# Substitutions in a minibinder against an ESAT-6-like protein

The target is an ESAT-6-like protein from Catenulispora.

Target sequence: MGNPDFMNIQYATIADFVTELSAVNTAGRQLIEDLTSTLQSNTELWNGVAKLGYNDVHQKWNGQFDRMSAVLAEVQSHGNQTQELYQQIEAQNIALWGGQ

Starting binder sequence: MSRRSRRRRARRLERRIERLTRRFQRNMTRFLDLADEFLDAVEEDRRGRSPDVDPENRPLLDVRLQQIADLRRKRRELRRPA

A model of the two together, with the target as the first chain:
């Protein structure tokens, strides 16, 4: 028996987290777009001081979203490379033992 | 448009911005929690596979270890926005 906890660590579980992270990132993008549209469509309702404050908040959210998207890109790259690695290992095992 | 009507629109808009802000904050919290779970799962998978991995594949595993370290750093930076 190689690993007594093997059933608790699987690449399918990792793929599920990638899928959920992607969905959350998409929802975050929609929220950023909604905020952008809301601010741009109603600029005439605020004075210059309030407008600067909302622009600052908007810039902070965009910065946080950009960092979140960078993390997601690395997560997706890791998932793809893990899948490729396991496919290579399986192919090596097949070739070593004479195939099937 | 009257001054009173403009004030009502501004207050409705402020409430909308507040709701969007709270939703974005909850979205960020969920993302960070999922990213933590992903990193924990990746680390457990790596430990579970190390004895069984063909040495010929070691260079690929070393690249993945560096990628995991980079991901942990980027996730920590996300938790502490400017």
């Amino acid at each position: 028996m190689g690993n007594p906890d093997f059933m608790n660590i699987q690449y399918a579980t990792i793929a599920d987290f990638v899928t959920e992270l992607s969905a959350v990132n998409t929802a975050g993008r929609q929220l950023i777009e909604d905020l952008t549209s809301t601010l741009q469509s109603n600029t005439e309702l605020w004075n210059g001081v309030a407008k600067l404050g909302y622009n600052d908040v908007h810039q902070k959210w965009n910065g946080q979203f950009d960092r979140m998207s960078a993390v997601l890109a690395e997560v997706q790259s890791h998932g793809n490379q893990t899948q490729e690695l396991y496919q290579q290992i399986e192919a090596q095992n097949i070739a070593l033992w004479g195939g099937q | 448009m009257s001054r009173r009507s403009r004030r009502r629109r501004a207050r409705r808009l402020e409430r909308r911005i507040e709701r969007l802000t709270r939703r974005f904050q909850r979205n960020m919290t969920r993302f960070l929690d999922l990213a933590d779970e992903f990193l924990d799962a990746v680390e457990e998978d790596r430990r579970g596979r190390s004895p069984d991995v063909d040495p010929e594949n070691r260079p690929l595993l070393d690249v993945r270890l560096q990628q995991i370290a980079d991901l942990r750093r980027k996730r920590r930076e996300l938790r502490r926005p400017a």

All structures here are predicted, and every verdict on binding comes from scoring those models rather than from measurement.

## Design 1: Gln31, Tyr49 and Gln52

With glutamine in place of Phe31, tyrosine in place of Arg49 and glutamine in place of Asp52, the binder ranks level with its parent, the starting sequence, which is kept. All three sit on the binder's first helix. Gln31 gives up the target's Leu21 and Val71 but hydrogen-bonds to Asn25, perhaps offsetting the lost hydrophobic contact. Tyr49 trades the target's Tyr86 for Met7 and Ile89, while position 52 makes no lasting contact.

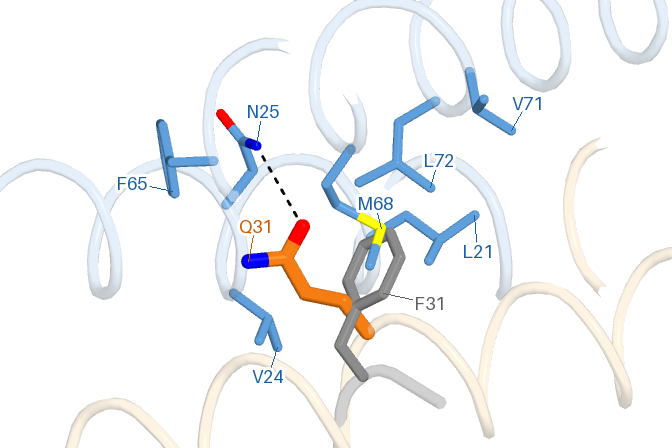
Glutamine (orange) in place of Phe31 (gray), with target residues in blue, including Leu21, Asn25 and Met68. These views use one predicted model apiece and draw its polar contacts as dashes; the text goes by what most predictions agree on, which may be fewer bonds.

## Design 2: Glu48

Glutamate in place of Gly48, on the first helix, leaves the prediction essentially unchanged. The glycine has no stable partner, and the glutamate only grazes the target's Phe6, so the position seems peripheral.

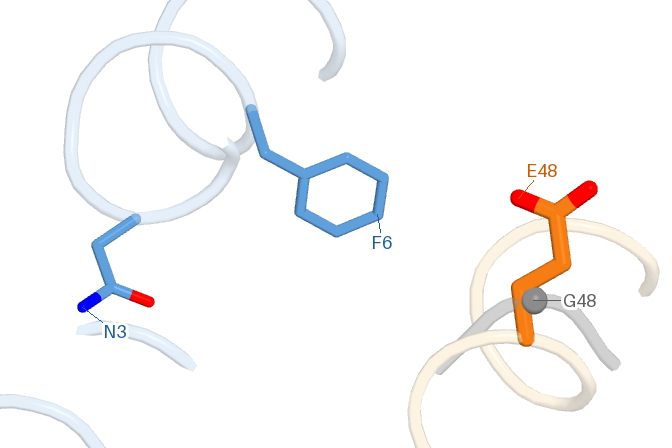
Glutamate in place of Gly48, with target Asn3 and Phe6.

## Design 3: Ala30, Gln57 and Glu81

Alanine in place of Arg30, glutamine in place of Asn57 and glutamate in place of Pro81 together tie with the parent. The salt bridge from position 30 to the target's Glu20 disappears, while Glu81, in the binder's tail, forms one with Arg67. Gln57 exchanges a hydrogen bond to the target's Gln92 for contact with Ile89. Gains and losses may cancel.

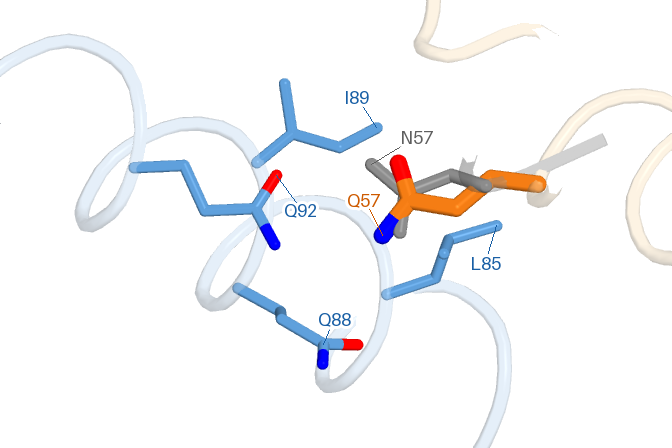
Glutamine in place of Asn57, with target Leu85, Ile89 and Gln92.

## Design 4: Tyr49, Pro60 and Val75

The modelled interface improves with tyrosine in place of Arg49, proline in place of Leu60 and valine in place of Arg75. Tyr49 again leaves the target's Tyr86 for Met7 and Ile89, nonpolar side chains that suit a ring. On the second helix, Pro60 loses the target's Leu85 and Val75 just brushes Val71. The binder's Arg46 gains a hydrogen bond to the target's Thr82. Tyr49 also appears in design 1 without a net gain, so it cannot be credited alone. All three substitutions carry forward.

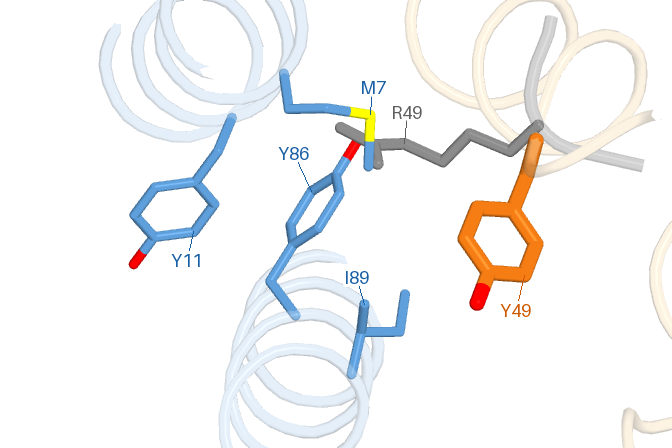
Tyrosine in place of Arg49, with target Met7, Tyr86 and Ile89.

## Design 5: Thr42

Threonine in place of Val42 is predicted to diminish binding, and is dropped. The first-helix valine rests against the target's Ile14, whereas threonine only skims Ile14 and Thr82. The binder also loses the Arg46 hydrogen bond and the contact of its Phe38 with the target's Leu21. In this parent, the new hydroxyl apparently costs nonpolar contact without finding a partner.

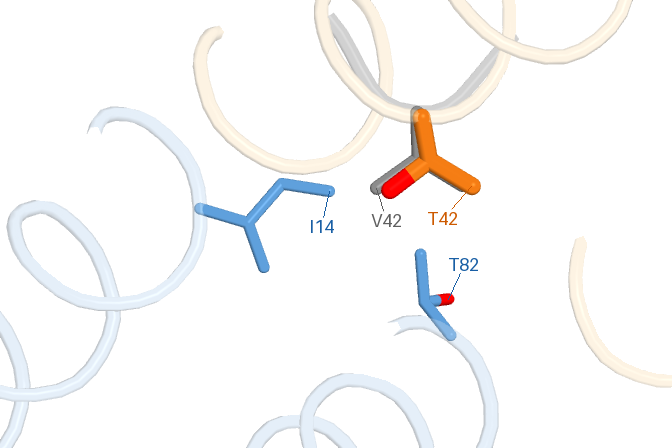
Threonine in place of Val42, with target Ile14 and Thr82.

## Design 6: Tyr64

Tyrosine in place of Arg64, on the second helix, makes no real difference to the ranking. The arginine lies at the fringe of the target's Leu85, and the ring engages His78, Gln81 and Thr82 just as lightly. The Arg46 and Phe38 contacts lost in design 5 go here too, so their loss need not lower the rank.

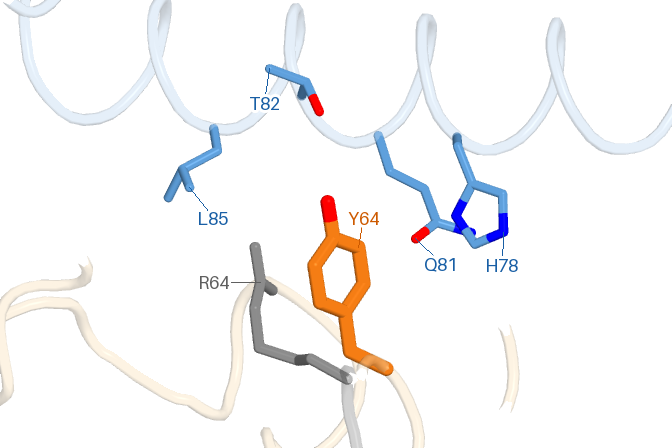
Tyrosine in place of Arg64, with target His78, Gln81, Thr82 and Leu85.

## Design 7: Trp13 and Leu17

A design with tryptophan in place of Leu13 and leucine in place of Ile17 holds even with the parent. Early in the first helix, Trp13 keeps the target's Asn42 and adds Leu45, but loses Thr38 and Trp46. Leu17 exchanges the target's Leu35 and Trp46 for Leu39. This patch seems to accept hydrophobic side chains of different shapes.

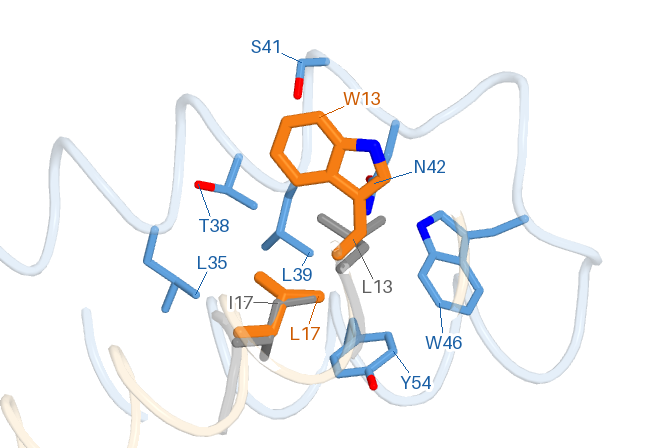
Tryptophan in place of Leu13 and leucine in place of Ile17, with target Thr38, Leu39, Trp46 and Tyr54.

## Design 8: Tyr42 and His46

Tyrosine in place of Val42 and histidine in place of Arg46 leave the score about where it was. Tyr42 meets the target's His78 instead of Ile14, while the binder's Phe38 loses His78. His46 only approaches the target's Thr82, without the arginine's hydrogen bond. Contact appears to be redistributed rather than added.

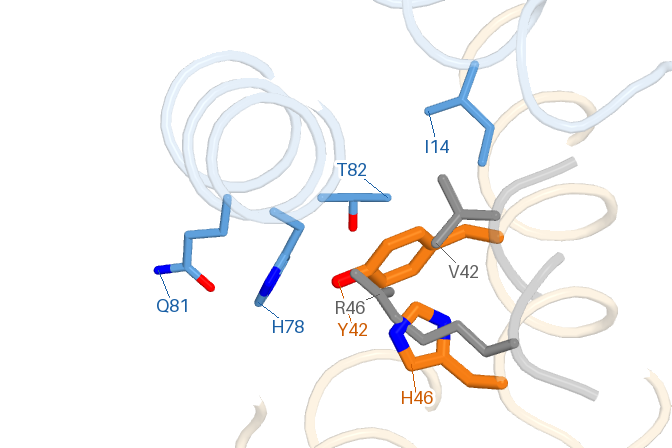
Tyrosine in place of Val42 and histidine in place of Arg46, with target Ile14, His78 and Thr82.

## Design 9: Ile46

Isoleucine in place of Arg46 comes out ahead in the prediction and joins the parent. It gives up the hydrogen bond to the target's Thr82 and has only slight contact with Thr82 and Tyr86. The gains lie elsewhere: the binder's Tyr49 hydrogen-bonds to the target's Glu90, and its Pro60 and Leu61 settle against Leu85. A compact, uncharged side chain may let this end of the binder seat better, although histidine, paired with Tyr42, brings no such gain.

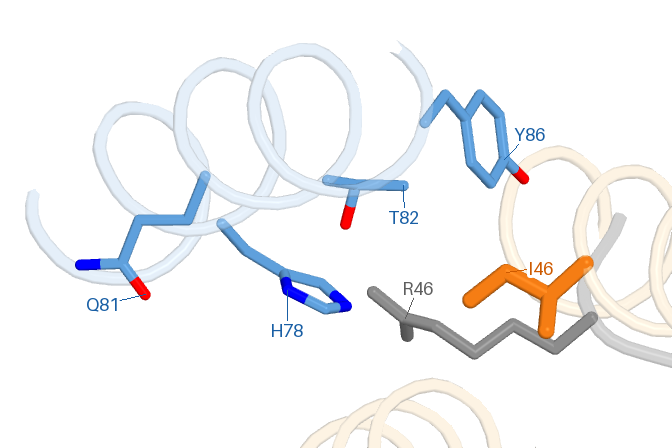
Isoleucine in place of Arg46, with target His78, Thr82 and Tyr86.

## Design 10: Thr42 and Ile71

With threonine in place of Val42 and isoleucine in place of Leu71, the design ranks better and becomes the parent. Thr42 leaves the target's Ile14 and hydrogen-bonds to His78, which the binder's Phe38 also regains. On the second helix, Ile71 keeps the target's Glu74 and exchanges Val71 for Val75. Unlike in design 5, the threonine hydroxyl has a partner, possibly because Ile46 or Ile71 alters the local fit. The share due to each substitution is unresolved.

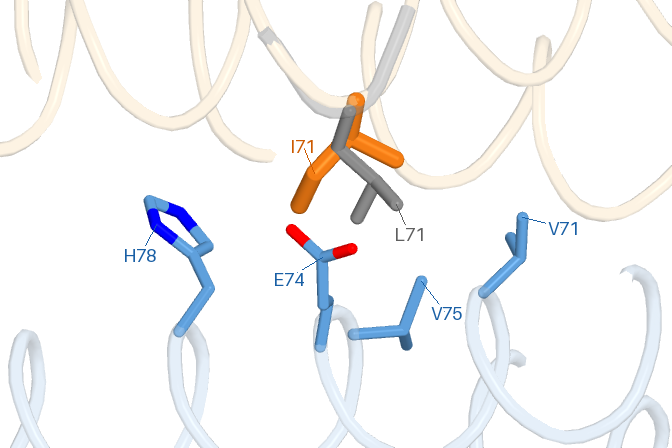
Isoleucine in place of Leu71, with target Val71, Glu74, Val75 and His78.

## Design 11: Leu24 and Arg71

Leucine in place of Phe24, combined with arginine in place of Ile71, is inferior by the score and is discarded. Midway along the first helix, Leu24 retains the target's Leu31, Ile32 and Trp61 but no longer reaches Phe65. Arg71 keeps the target's Glu74, though without a salt bridge, and loses Val75. Both substitutions reduce hydrophobic contact, and either could be responsible.

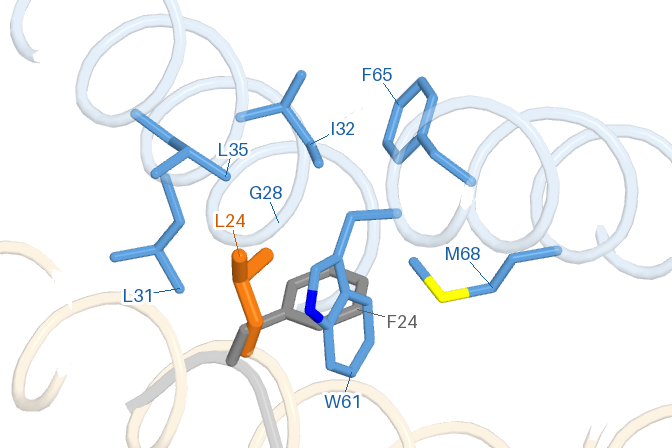
Leucine in place of Phe24, with target Leu31, Ile32, Trp61 and Phe65.

## Design 12: Tyr13 and Leu31

The modelled interface deteriorates with tyrosine in place of Leu13 and leucine in place of Phe31, so the parent stands. Tyr13 keeps all of the leucine's partners. The binder's Leu31 loses the target's Leu21 and Val71, and its neighbors Leu34, Glu37 and Phe38 shed contacts too. An underfilled groove is plausible, but Gln31 loses the same partners in design 1 without a net penalty, perhaps helped by a hydrogen bond that leucine cannot make.

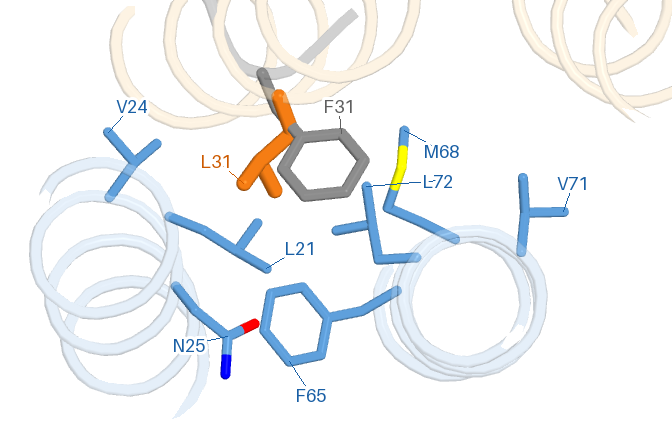
Leucine in place of Phe31, with target Leu21, Val24, Met68, Val71 and Leu72.

## Design 13: Gln13, Ser28 and Trp38

Glutamine in place of Leu13, serine in place of Met28 and tryptophan in place of Phe38 yield much the same rank. Gln13 loses the target's Thr38, and the short Ser28 loses Gln64. Trp38 still covers the target's Phe17, Val75 and His78, but not Ile14 or Val18, and the Thr42 hydrogen bond goes. The broad ring may compensate, though the contacts do not clearly explain the tolerance.

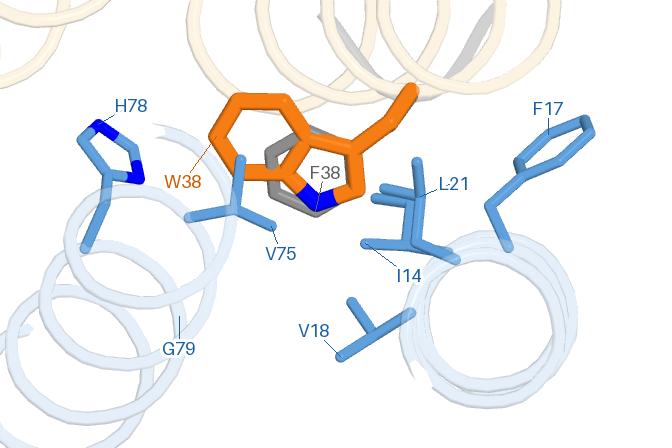
Tryptophan in place of Phe38, with target Ile14, Phe17, Val75 and His78.

## Design 14: Ile10 and Lys49

Isoleucine in place of Ala10 and lysine in place of Tyr49 neither raise nor lower the ranking appreciably. The larger Ile10 makes fuller contact with the target's Leu45, while the binder's Arg9 loses its salt bridge to Glu44. Lys49 leaves the target's Ile89 and Glu90, lies along Phe6 and Met7, and hydrogen-bonds to the Phe6 backbone. Position 49 evidently has alternative partners.

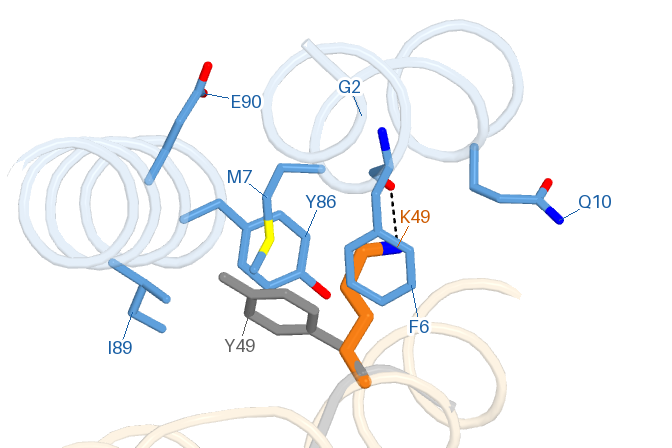
Lysine in place of Tyr49, with target Phe6, Met7, Tyr86 and Glu90.

## Design 15: Leu16, Leu38 and Trp64

With leucine in place of Arg16, leucine in place of Phe38 and tryptophan in place of Arg64, the design falls far behind in the prediction and is dropped. Leu16 cannot keep the hydrogen bond to the target's Thr38, and the binder's Leu38 loses Val18 and His78. Trp64 hydrogen-bonds to the target's His78, while Thr42 stops doing so. Losing the ring at 38 is a reasonable suspect, since tryptophan is tolerated there, but neither of the other substitutions can be excluded.

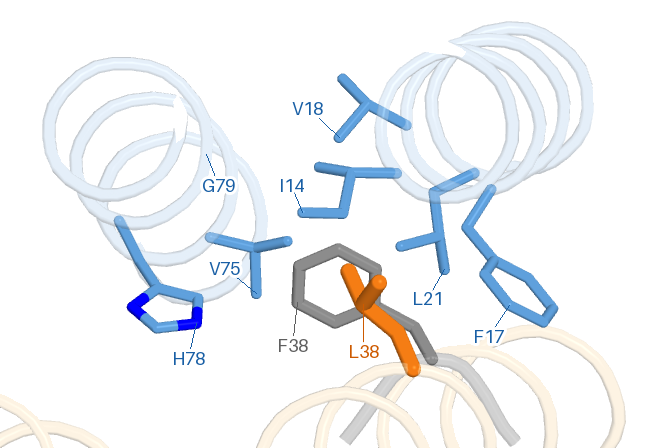
Leucine in place of Phe38, with target Ile14, Phe17, Val18 and His78.

## Design 16: Ser21, Asp37 and Tyr38

Serine in place of Thr21, aspartate in place of Glu37 and tyrosine in place of Phe38 are on a par with the parent. The shorter Ser21 and Asp37 still touch the target's Trp61 and Phe17, respectively. Tyr38 keeps most of the phenylalanine's partners and hydrogen-bonds to the target's His78 and Gly79 backbone. The binder's Thr42 and Gln67 lose their bonds to His78, which may cancel that gain.

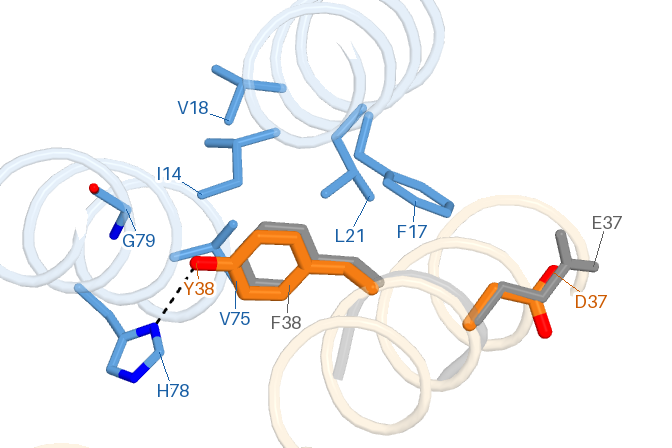
Tyrosine in place of Phe38 and aspartate in place of Glu37, with target Phe17, His78 and Gly79.

## Design 17: Asn20, Tyr31 and Met34

Asparagine in place of Leu20, tyrosine in place of Phe31 and methionine in place of Leu34 rank worse and are not kept. The binder adopts a different pose. Tyr31 stays in its pocket and hydrogen-bonds to the target's Asn25, but Asn20 moves from Asp34, Leu35 and Trp61 to the vicinity of His78. Met34 leaves the target's Glu20 and Leu21 for Arg67, Met68 and Val71. A polar residue at 20 may remove a hydrophobic anchor, although the shift obscures individual effects.

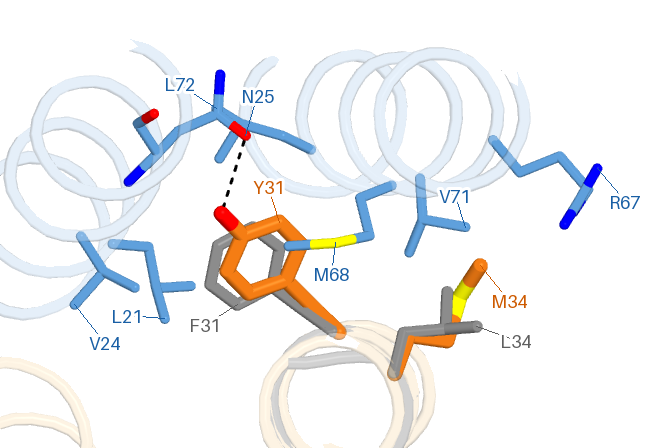
Tyrosine in place of Phe31 and methionine in place of Leu34, with the old binder overlaid on the new pose, beside target Asn25, Arg67 and Met68.

## Design 18: Met24 and Ala78

The score hardly moves with methionine in place of Phe24 and alanine in place of Leu78. Like leucine in design 11, Met24 keeps the target's Leu31, Ile32 and Trp61 and loses Phe65. That contact therefore seems dispensable, which casts more suspicion on Arg71 in the earlier design. Late in the second helix, Ala78 loses the target's Arg67 and Met68, but its backbone hydrogen-bonds to Gln64.

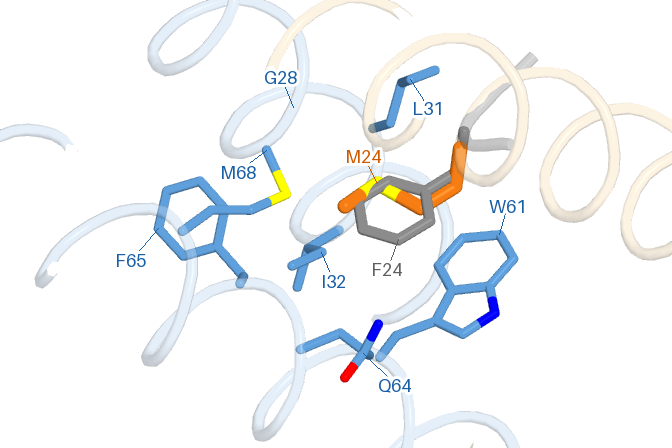
Methionine in place of Phe24, with target Leu31, Ile32, Trp61 and Phe65.

## Design 19: Phe13 and Arg37

Phenylalanine in place of Leu13 and arginine in place of Glu37 match the parent in the prediction. Phe13 extends to the target's Leu39 and Tyr54, while the binder's Ile17 loses Trp46. Arg37 still lies against the target's Phe17, suggesting that the charge there matters little.

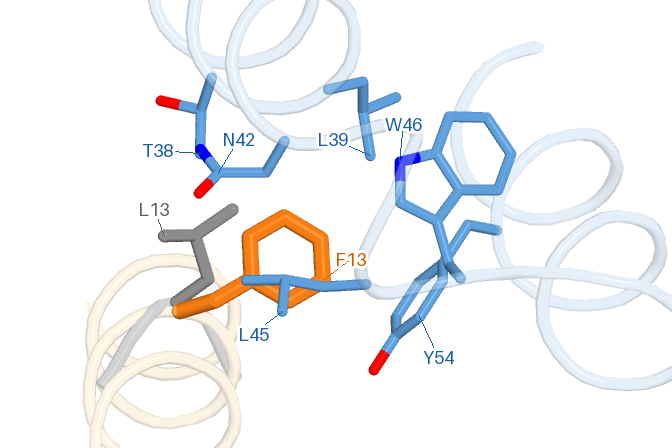
Phenylalanine in place of Leu13, with target Leu39, Leu45, Trp46 and Tyr54.

## What the predictions favor

Design 10 is the best overall, ranking far better than the start, with a confidently predicted interface. It carries Thr42, Ile46, Tyr49, Pro60, Ile71 and Val75.

Final binder sequence: MSRRSRRRRARRLERRIERLTRRFQRNMTRFLDLADEFLDATEEDIRGYSPDVDPENRPPLDVRLQQIADIRRKVRELRRPA

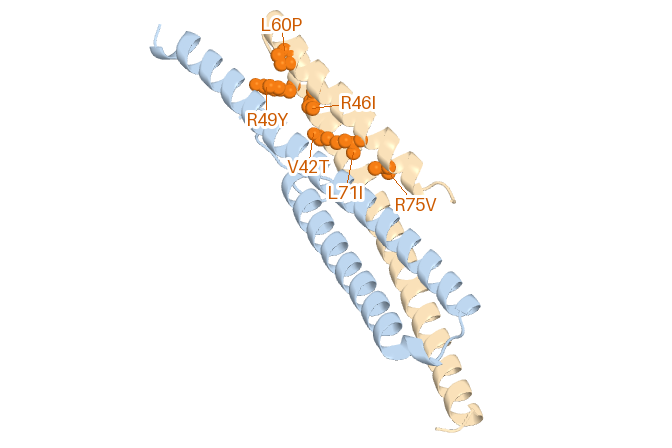
The final complex, target pale blue and binder pale orange, with substituted side chains as orange spheres.

The predictions favor a long hydrophobic stripe on the binder's first helix. Leu13, Ile17, Leu20 and Phe24 cover the target's surface around Leu35, Trp46 and Trp61, while Phe31 sits between Leu21 and Met68, and Phe38 between Phe17 and His78. Position 38 appears to want an aromatic ring. Position 24 tolerates methionine, position 13 is permissive, and nothing tried at 31 improves on phenylalanine.

The gains come from the end of the first helix and from the second. Isoleucine at binder position 46 is the only substitution predicted to boost binding by itself. The best combination also has Tyr49 beside the target's Tyr86, Ile89 and Glu90, a nonpolar residue at 71 against Val75, and threonine at 42, which seems useful only when it can bond to the target's His78.

The substitutions to treat warily are leucine at binder positions 31 or 38, a polar residue at 20 and arginine at 71, though each is tested only alongside other changes. Extra bulk or a new hydrogen bond often brings no predicted gain when a neighboring residue loses its own contact.